Q: What chemical problem does this site on bacterial peptidase M52 pose for a binder?

A: It mixes greasy and charged side chains on a mostly helical surface. A binder has to cover the hydrophobic patch while leaving nearby polar groups with water or a hydrogen-bonding partner. All structures and binding effects here are computed, not measured.

Q: The target sequence is: MTAGVVIIGMGNPLLSDDGVGIAVARAVAERLRHRKDLELLELHTGGIRLMEAMAGYRQAVVVDAMLSGAPAGTVKRFNATDFVTTKNTFSSHDTDFATAYDLGRLVGVPLPELVSFWGIEALEIDLFGERFSDGVAAALPGAVNRIVDEIVNGRAA

The starting design, an 89-residue minibinder, is: MPEAVRRSVALVERARREYEREHGPLTSTEDMAFRLLLGVLARIDATADTKDPAEKAENRRLFLGAWSLLEFITGLELPFPPEQYRMLQ

Folding the sequences together gives this model.
Amino acid sequence: MTAGVVIIGMGNPLLSDDGVGIAVARAVAERLRHRKDLELLELHTGGIRLMEAMAGYRQAVVVDAMLSGAPAGTVKRFNATDFVTTKNTFSSHDTDFATAYDLGRLVGVPLPELVSFWGIEALEIDLFGERFSDGVAAALPGAVNRIVDEIVNGRAA
Amino acid sequence: MPEAVRRSVALVERARREYEREHGPLTSTEDMAFRLLLGVLARIDATADTKDPAEKAENRRLFLGAWSLLEFITGLELPFPPEQYRMLQ
């Protein structure tokens, strides 16, 4: 595996705002298509699968919807050590990502030292459709810019 | 090696074989789940004499996490011996 960056979009693009993580990840990958060390992955489950998906990369950037009660379109960045509560990266029946990460390292999984999570607050996630709510749609360009800046410059504002 | 760890490893390995017999070869995710739990048990064995409360707490966190992941992925209920729980306190 090349030592590079993986951007991971989480969710389902056919379920309205639940596709926002994938849409943002795709847009970031397109903006950075000149980078030979960047790969795009799309997932709908977190936990062990998310941990496995980032193995072999130097850096992982995960993008997902949030359901935290903030206004739709709110964008928040989490560090890997935070308790991540985005829609597709946390389950009340699963080990949190920090524990899954530590377990992977324990058994020799070559996990990236740089892992960040970006959450985008969703309004509608159960309605079949490919359109985003107005607030989520308005947030996309800014989210893409911030994530691109993190990948290129090493830290987002 | 503490007897509780030996019994726990045997339990996990037996559960893996019975699961494969019933469901066929493990998926990569199922295989990882078993590896994580066996890896934690190996860590607990290697640190069995620890008196450091932080190390004991870490062993407990990792054990419970790996066990929860395995049960979530496979649906297995693993009756670990009571002595295994006492080692983590």

How do they meet?

A: The binder uses its second and third helices. Its Met32 and Leu36 cover hydrophobic target residues, including Ile48, Met51, Leu103 and Val107, while its Arg61 forms a salt bridge with target Asp102.

Q: What happens to binding if we go with Leu36Ile in the binder?

A: Predicted binding gets much weaker. Leu36, on helix 2, lies against target Ile48, Leu103 and Val107, whereas the isoleucine variant has no reliably modelled bound arrangement. Moving the branch closer to the backbone may spoil the fit, even with the same size and greasiness. The starting design remains the current lead.

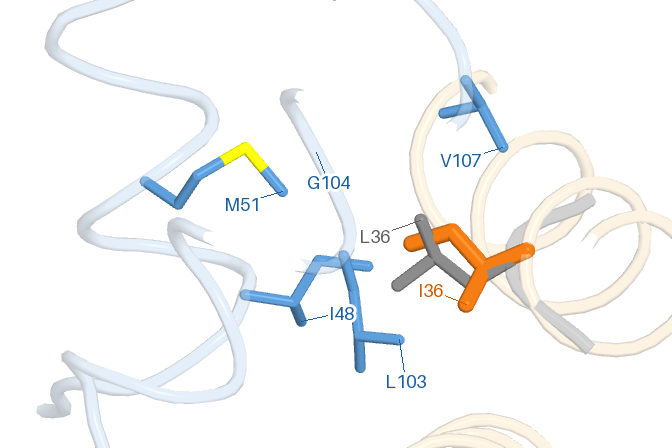
Leu36Ile is shown with the old side chain in gray, the new one in orange, and target Ile48, Met51, Leu103, Gly104 and Val107 in blue. Dashes in these pictures mark polar contacts in a single prediction; the description keeps to bonds found in a majority of the models.

Q: Evaluate Arg35Leu: better binder, worse binder, or equivalent?

A: A far worse binder, by prediction, so arginine stays. Arg35 on helix 2 only grazes target Val107, and the variant cannot be placed on the target with confidence. Leucine removes a charge and the ability to donate side-chain hydrogen bonds, but that slight contact does not explain so large a loss.

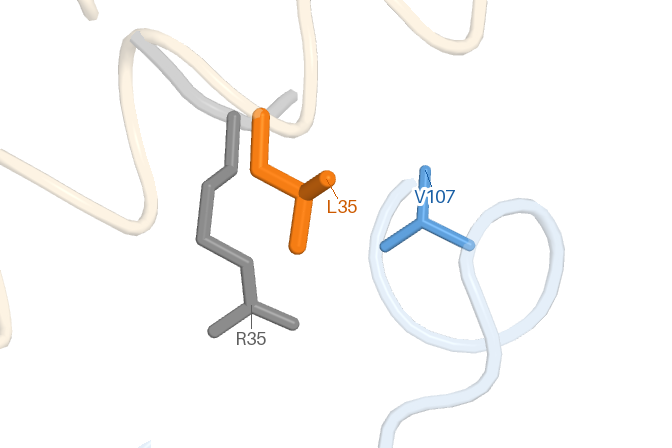
Arg35Leu is shown beside target Val107.

Q: My colleague thinks the Met32Leu variant binds more poorly than the current lead. Is that true?

A: No, it is predicted to bind more strongly, and it becomes the current lead. Met32 on helix 2 touches target Ile48, Met51, Glu52 and Val109, and leucine keeps all but Val109. Being less flexible, leucine may give up less freedom on settling into this patch.

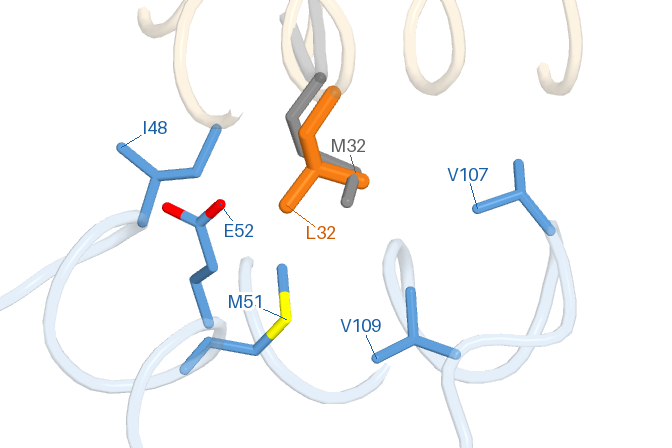
Met32Leu is shown with target Ile48, Met51, Glu52, Val107 and Val109.

Q: Indicate whether Tyr85Glu raises, lowers, or preserves binding.

A: It raises predicted binding and joins Met32Leu in the current lead. Binder position 85 is on helix 4, where neither tyrosine nor glutamate makes a lasting contact with the target, so the contacts do not account for the gain.

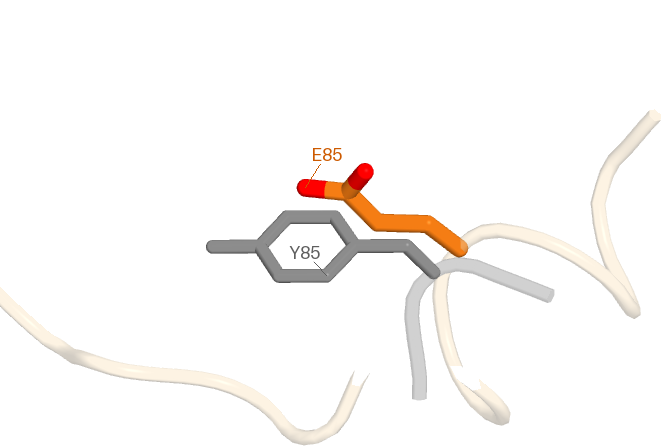
Tyr85Glu is shown with no target residue close enough to draw.

Q: How does Leu36Ile change affinity in this new background?

A: It is predicted to lower it, so leucine stays. Ile36 still meets target Leu103 and Val107 but no longer reaches Ile48. Elsewhere, binder Ser28 loses its hydrogen bond to target Glu52, and binder Arg43 and Phe72 come away from target Leu106 and Ser92, respectively. Leucine's shape seems to span the patch in a way that helps seat the rest of the binder.

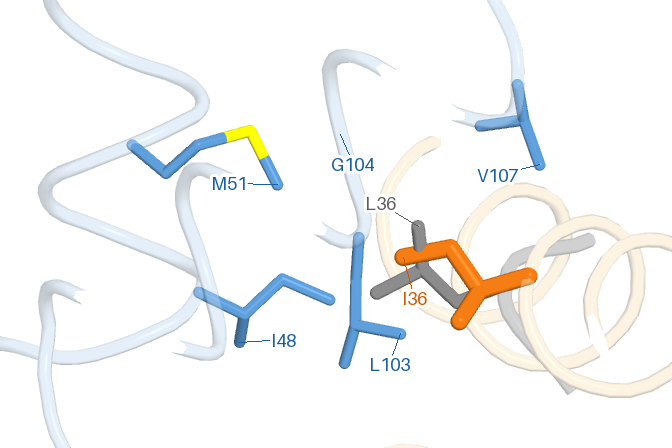
Leu36Ile is shown among target Ile48, Met51, Leu103, Gly104 and Val107.

Q: What happens to binding with Leu32Phe?

A: It gets much weaker in the prediction, and Leu32 is kept. Leucine rests against target Ile48, Met51 and Glu52, while phenylalanine yields no trustworthy model of the complex. A rigid aromatic ring may be too bulky for a space that accepts leucine or methionine.

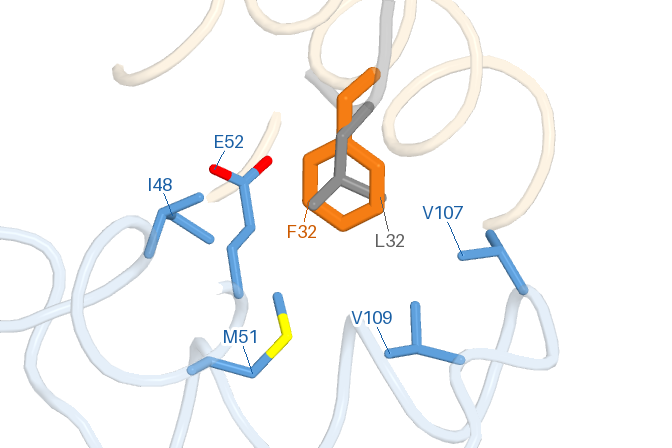
Leu32Phe is shown with target Ile48, Met51, Glu52, Val107 and Val109.

Q: Is the Ala33Ile variant a better binder, a worse one, or equivalent?

A: A far worse one, as computed, so alanine stays. Ala33 on helix 2 just brushes target Ile48. Isoleucine presses against it, and binder Thr29 gains packing with target Glu52. However, binder Leu32 leaves target Met51, and hydrogen bonds disappear between binder Ser28 and target Glu52 and between binder Arg35 and the backbone of target Val107. The added bulk probably shifts the helix, buying local contact at its neighbours' expense.

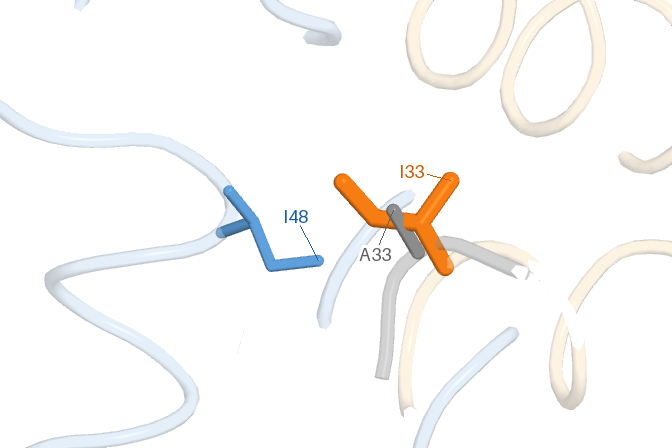
Ala33Ile is shown beside target Ile48.

Q: Is my colleague right that Leu69Gln binds more poorly than the current lead?

A: No, modelled binding is stronger, and the mutation is carried forward. Leu69 on helix 3 touches target Ile48 and Thr95. Glutamine gives up Thr95, stays against Ile48 and hydrogen bonds to its backbone. Binder Ile73 also gains contact with target Arg49. In exchange, binder Leu32 and Phe72 lose target Ile48 and Ser92, respectively, and binder Arg35 loses its hydrogen bond to the backbone of target Val107. Satisfying a backbone polar group beside the hydrophobic patch may help, though the repacking could matter too.

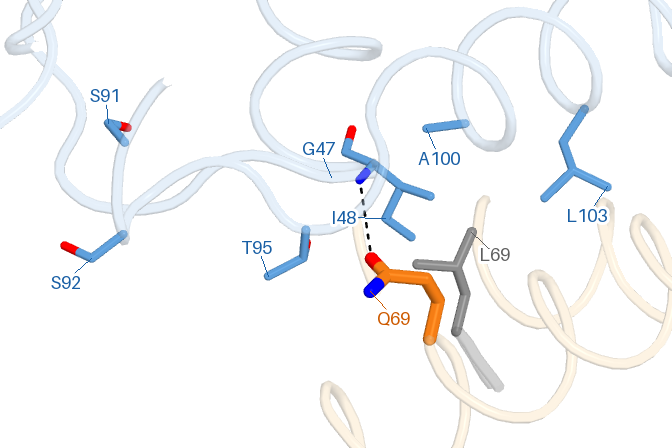
Leu69Gln is shown with nearby target residues, including Gly47, Ile48, Ser92 and Thr95.

Q: Does Leu32Ser raise, lower, or preserve binding?

A: It lowers predicted binding sharply and is dropped. Serine trades leucine's packing against target Met51 and Glu52 for a hydrogen bond to Glu52, and binder Ile73 loses target Arg49. A hydrogen bond that water could equally supply is probably poor compensation for lost hydrophobic cover.

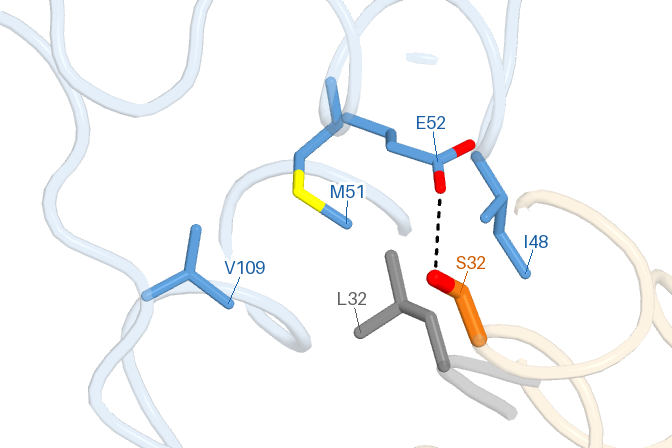
Leu32Ser is shown with target Ile48, Met51, Glu52 and Val109.

Q: How does the reversal Glu85Tyr change affinity?

A: It is expected to leave it about unchanged, and the current lead keeps Glu85. Again, neither residue holds a contact with the target. Glutamate's earlier advantage does not show in this background, so it is weak ground for a design rule.

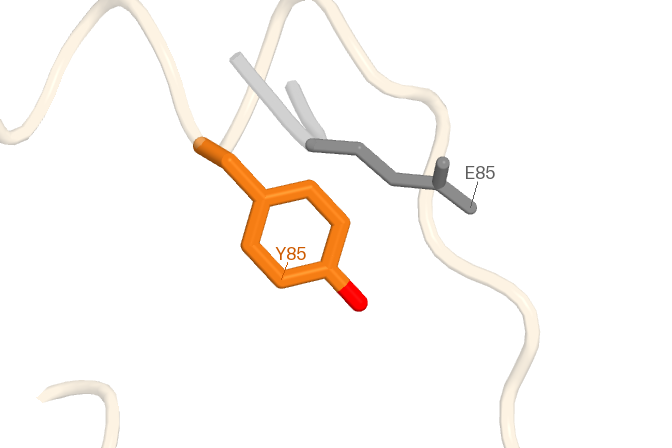
Glu85Tyr is shown with no target residue near enough to appear.

Q: What happens to binding if we go with Leu32Glu?

A: Computed binding gets much weaker, so leucine stays. Glutamate touches target Ile48 instead of Met51 and Glu52, and binder Ile73 loses target Arg49. The likely cost is placing a negative charge against a greasy surface and near the target's own Glu52.

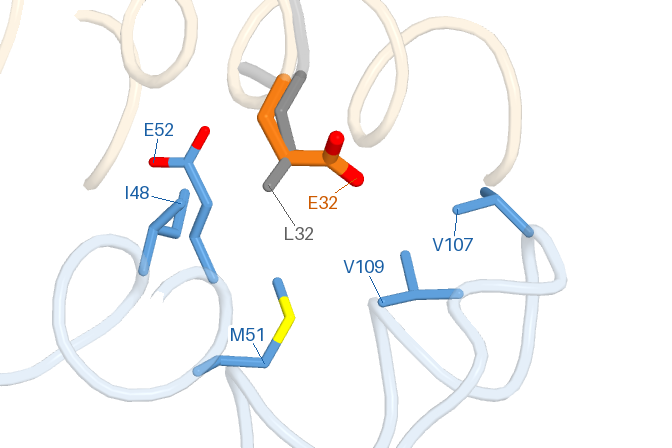
Leu32Glu is shown with target Ile48, Met51, Glu52, Val107 and Val109.

Q: Evaluate Gln69Met: better, worse, or equivalent?

A: Equivalent, by prediction, and Gln69 is retained. Methionine loses the backbone hydrogen bond but lies against target Ile48, Thr99, Ala100 and Leu103, and binder Leu32 regains target Ile48. Broader packing seems to stand in for the polar bond. Both glutamine and methionine reach farther than leucine, which may be what this position rewards.

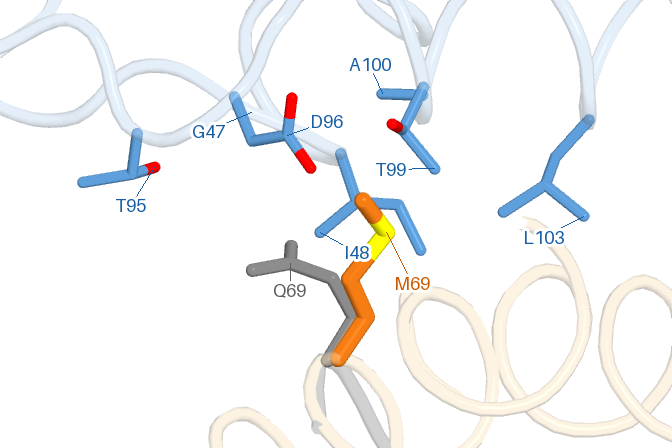
Gln69Met is shown with nearby target residues, including Ile48, Thr99, Ala100 and Leu103.

Q: My colleague expects Val40Ile to bind more poorly than the current lead. Do you agree?

A: No, predicted binding is comparable, and valine stays. Val40 on helix 2 only skims target Leu103 and Leu106. Isoleucine's extra carbon brings fuller contact with both, but no evident benefit.

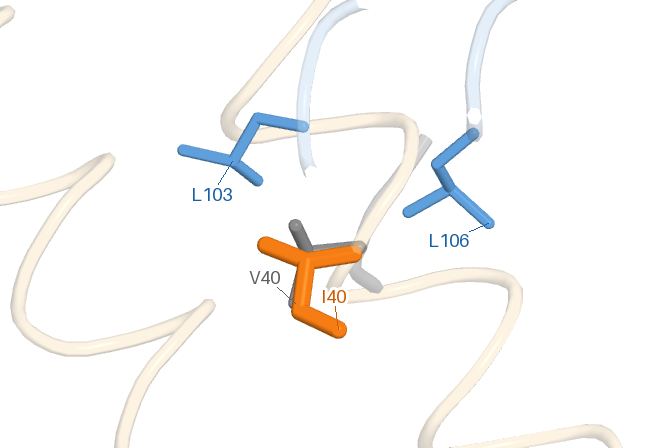
Val40Ile is shown beside target Leu103 and Leu106.

Q: Indicate whether Ile73Val raises, lowers, or preserves binding.

A: It preserves modelled binding, and the current lead keeps isoleucine. Ile73 on helix 3 touches target Ile48 and Arg49, while the shorter valine reaches only Ile48. The Arg49 contact therefore looks dispensable, and its loss is unlikely to explain the results for serine and glutamate at binder position 32.

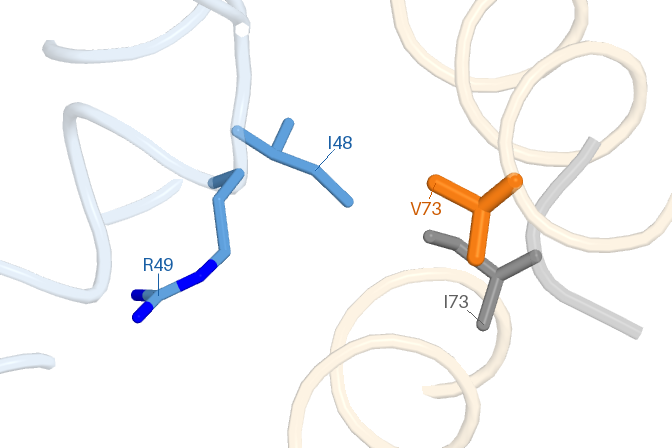
Ile73Val is shown beside target Ile48 and Arg49.

Q: How does Val40Leu change affinity for the target?

A: It is predicted to lower it greatly, so valine stays. Leucine turns valine's light touch on target Leu103 and Leu106 into firm contact, as isoleucine does, while binder Ile73 loses target Arg49. Those contacts hardly explain the drop. Valine and isoleucine both branch at the beta carbon, so leucine's more distant branch may put bulk where it fits poorly.

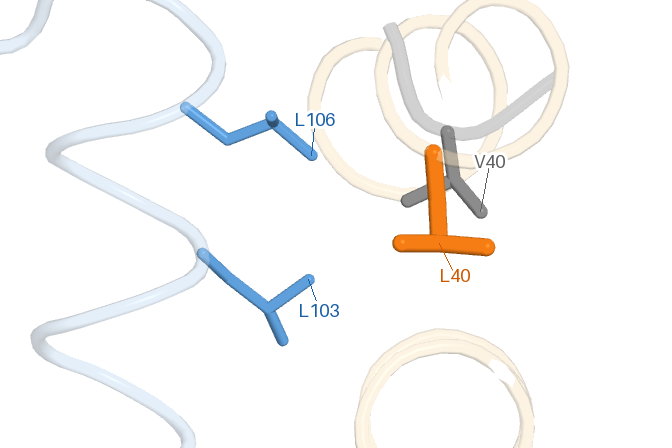
Val40Leu is shown beside target Leu103 and Leu106.

Q: Which variant ranks best overall?

A: Met32Leu/Leu69Gln/Tyr85Glu, which is predicted to bind far better than the starting design and has a confidently modelled interface.

Its sequence is: MPEAVRRSVALVERARREYEREHGPLTSTEDLAFRLLLGVLARIDATADTKDPAEKAENRRLFLGAWSQLEFITGLELPFPPEQERMLQ

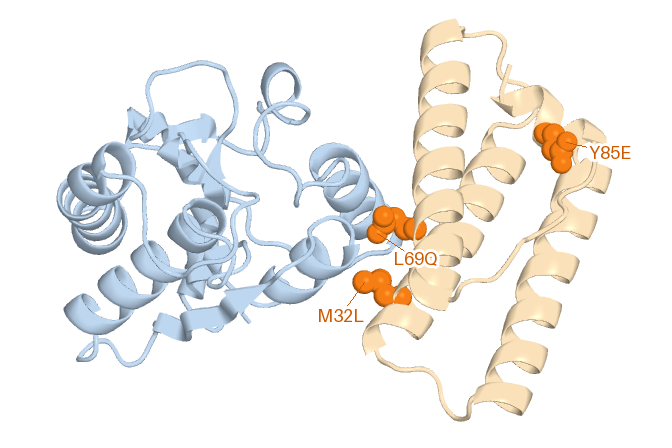
The final complex shows the target in pale blue and the binder in pale orange, with the side chains changed by Met32Leu/Leu69Gln/Tyr85Glu as orange spheres.

Q: So what does this target want from a binder?

A: The predictions favor closely fitted aliphatic side chains on binder helix 2: Leu32 against target Met51 and Glu52, and Leu36 across target Ile48, Leu103 and Val107. They also favor a small residue at binder position 33, arginine at 35, and valine or isoleucine at 40. On helix 3, position 69 suits glutamine, which bonds to the backbone of target Ile48, or methionine, which packs more widely. Position 73 takes isoleucine or valine.

Around that core, binder Ser28 and Thr29 hydrogen bond to target Glu52, binder Arg61 engages target Thr99 and Asp102, and binder Leu62 and Ala66 cover target Leu103, though no variant tests these positions directly.

In the binder, the predictions argue against an aromatic, small polar or acidic residue at 32, added bulk at 33, isoleucine at 36, and leucine at 35 or 40. On this surface, a side chain's shape appears to count for more than extra contact.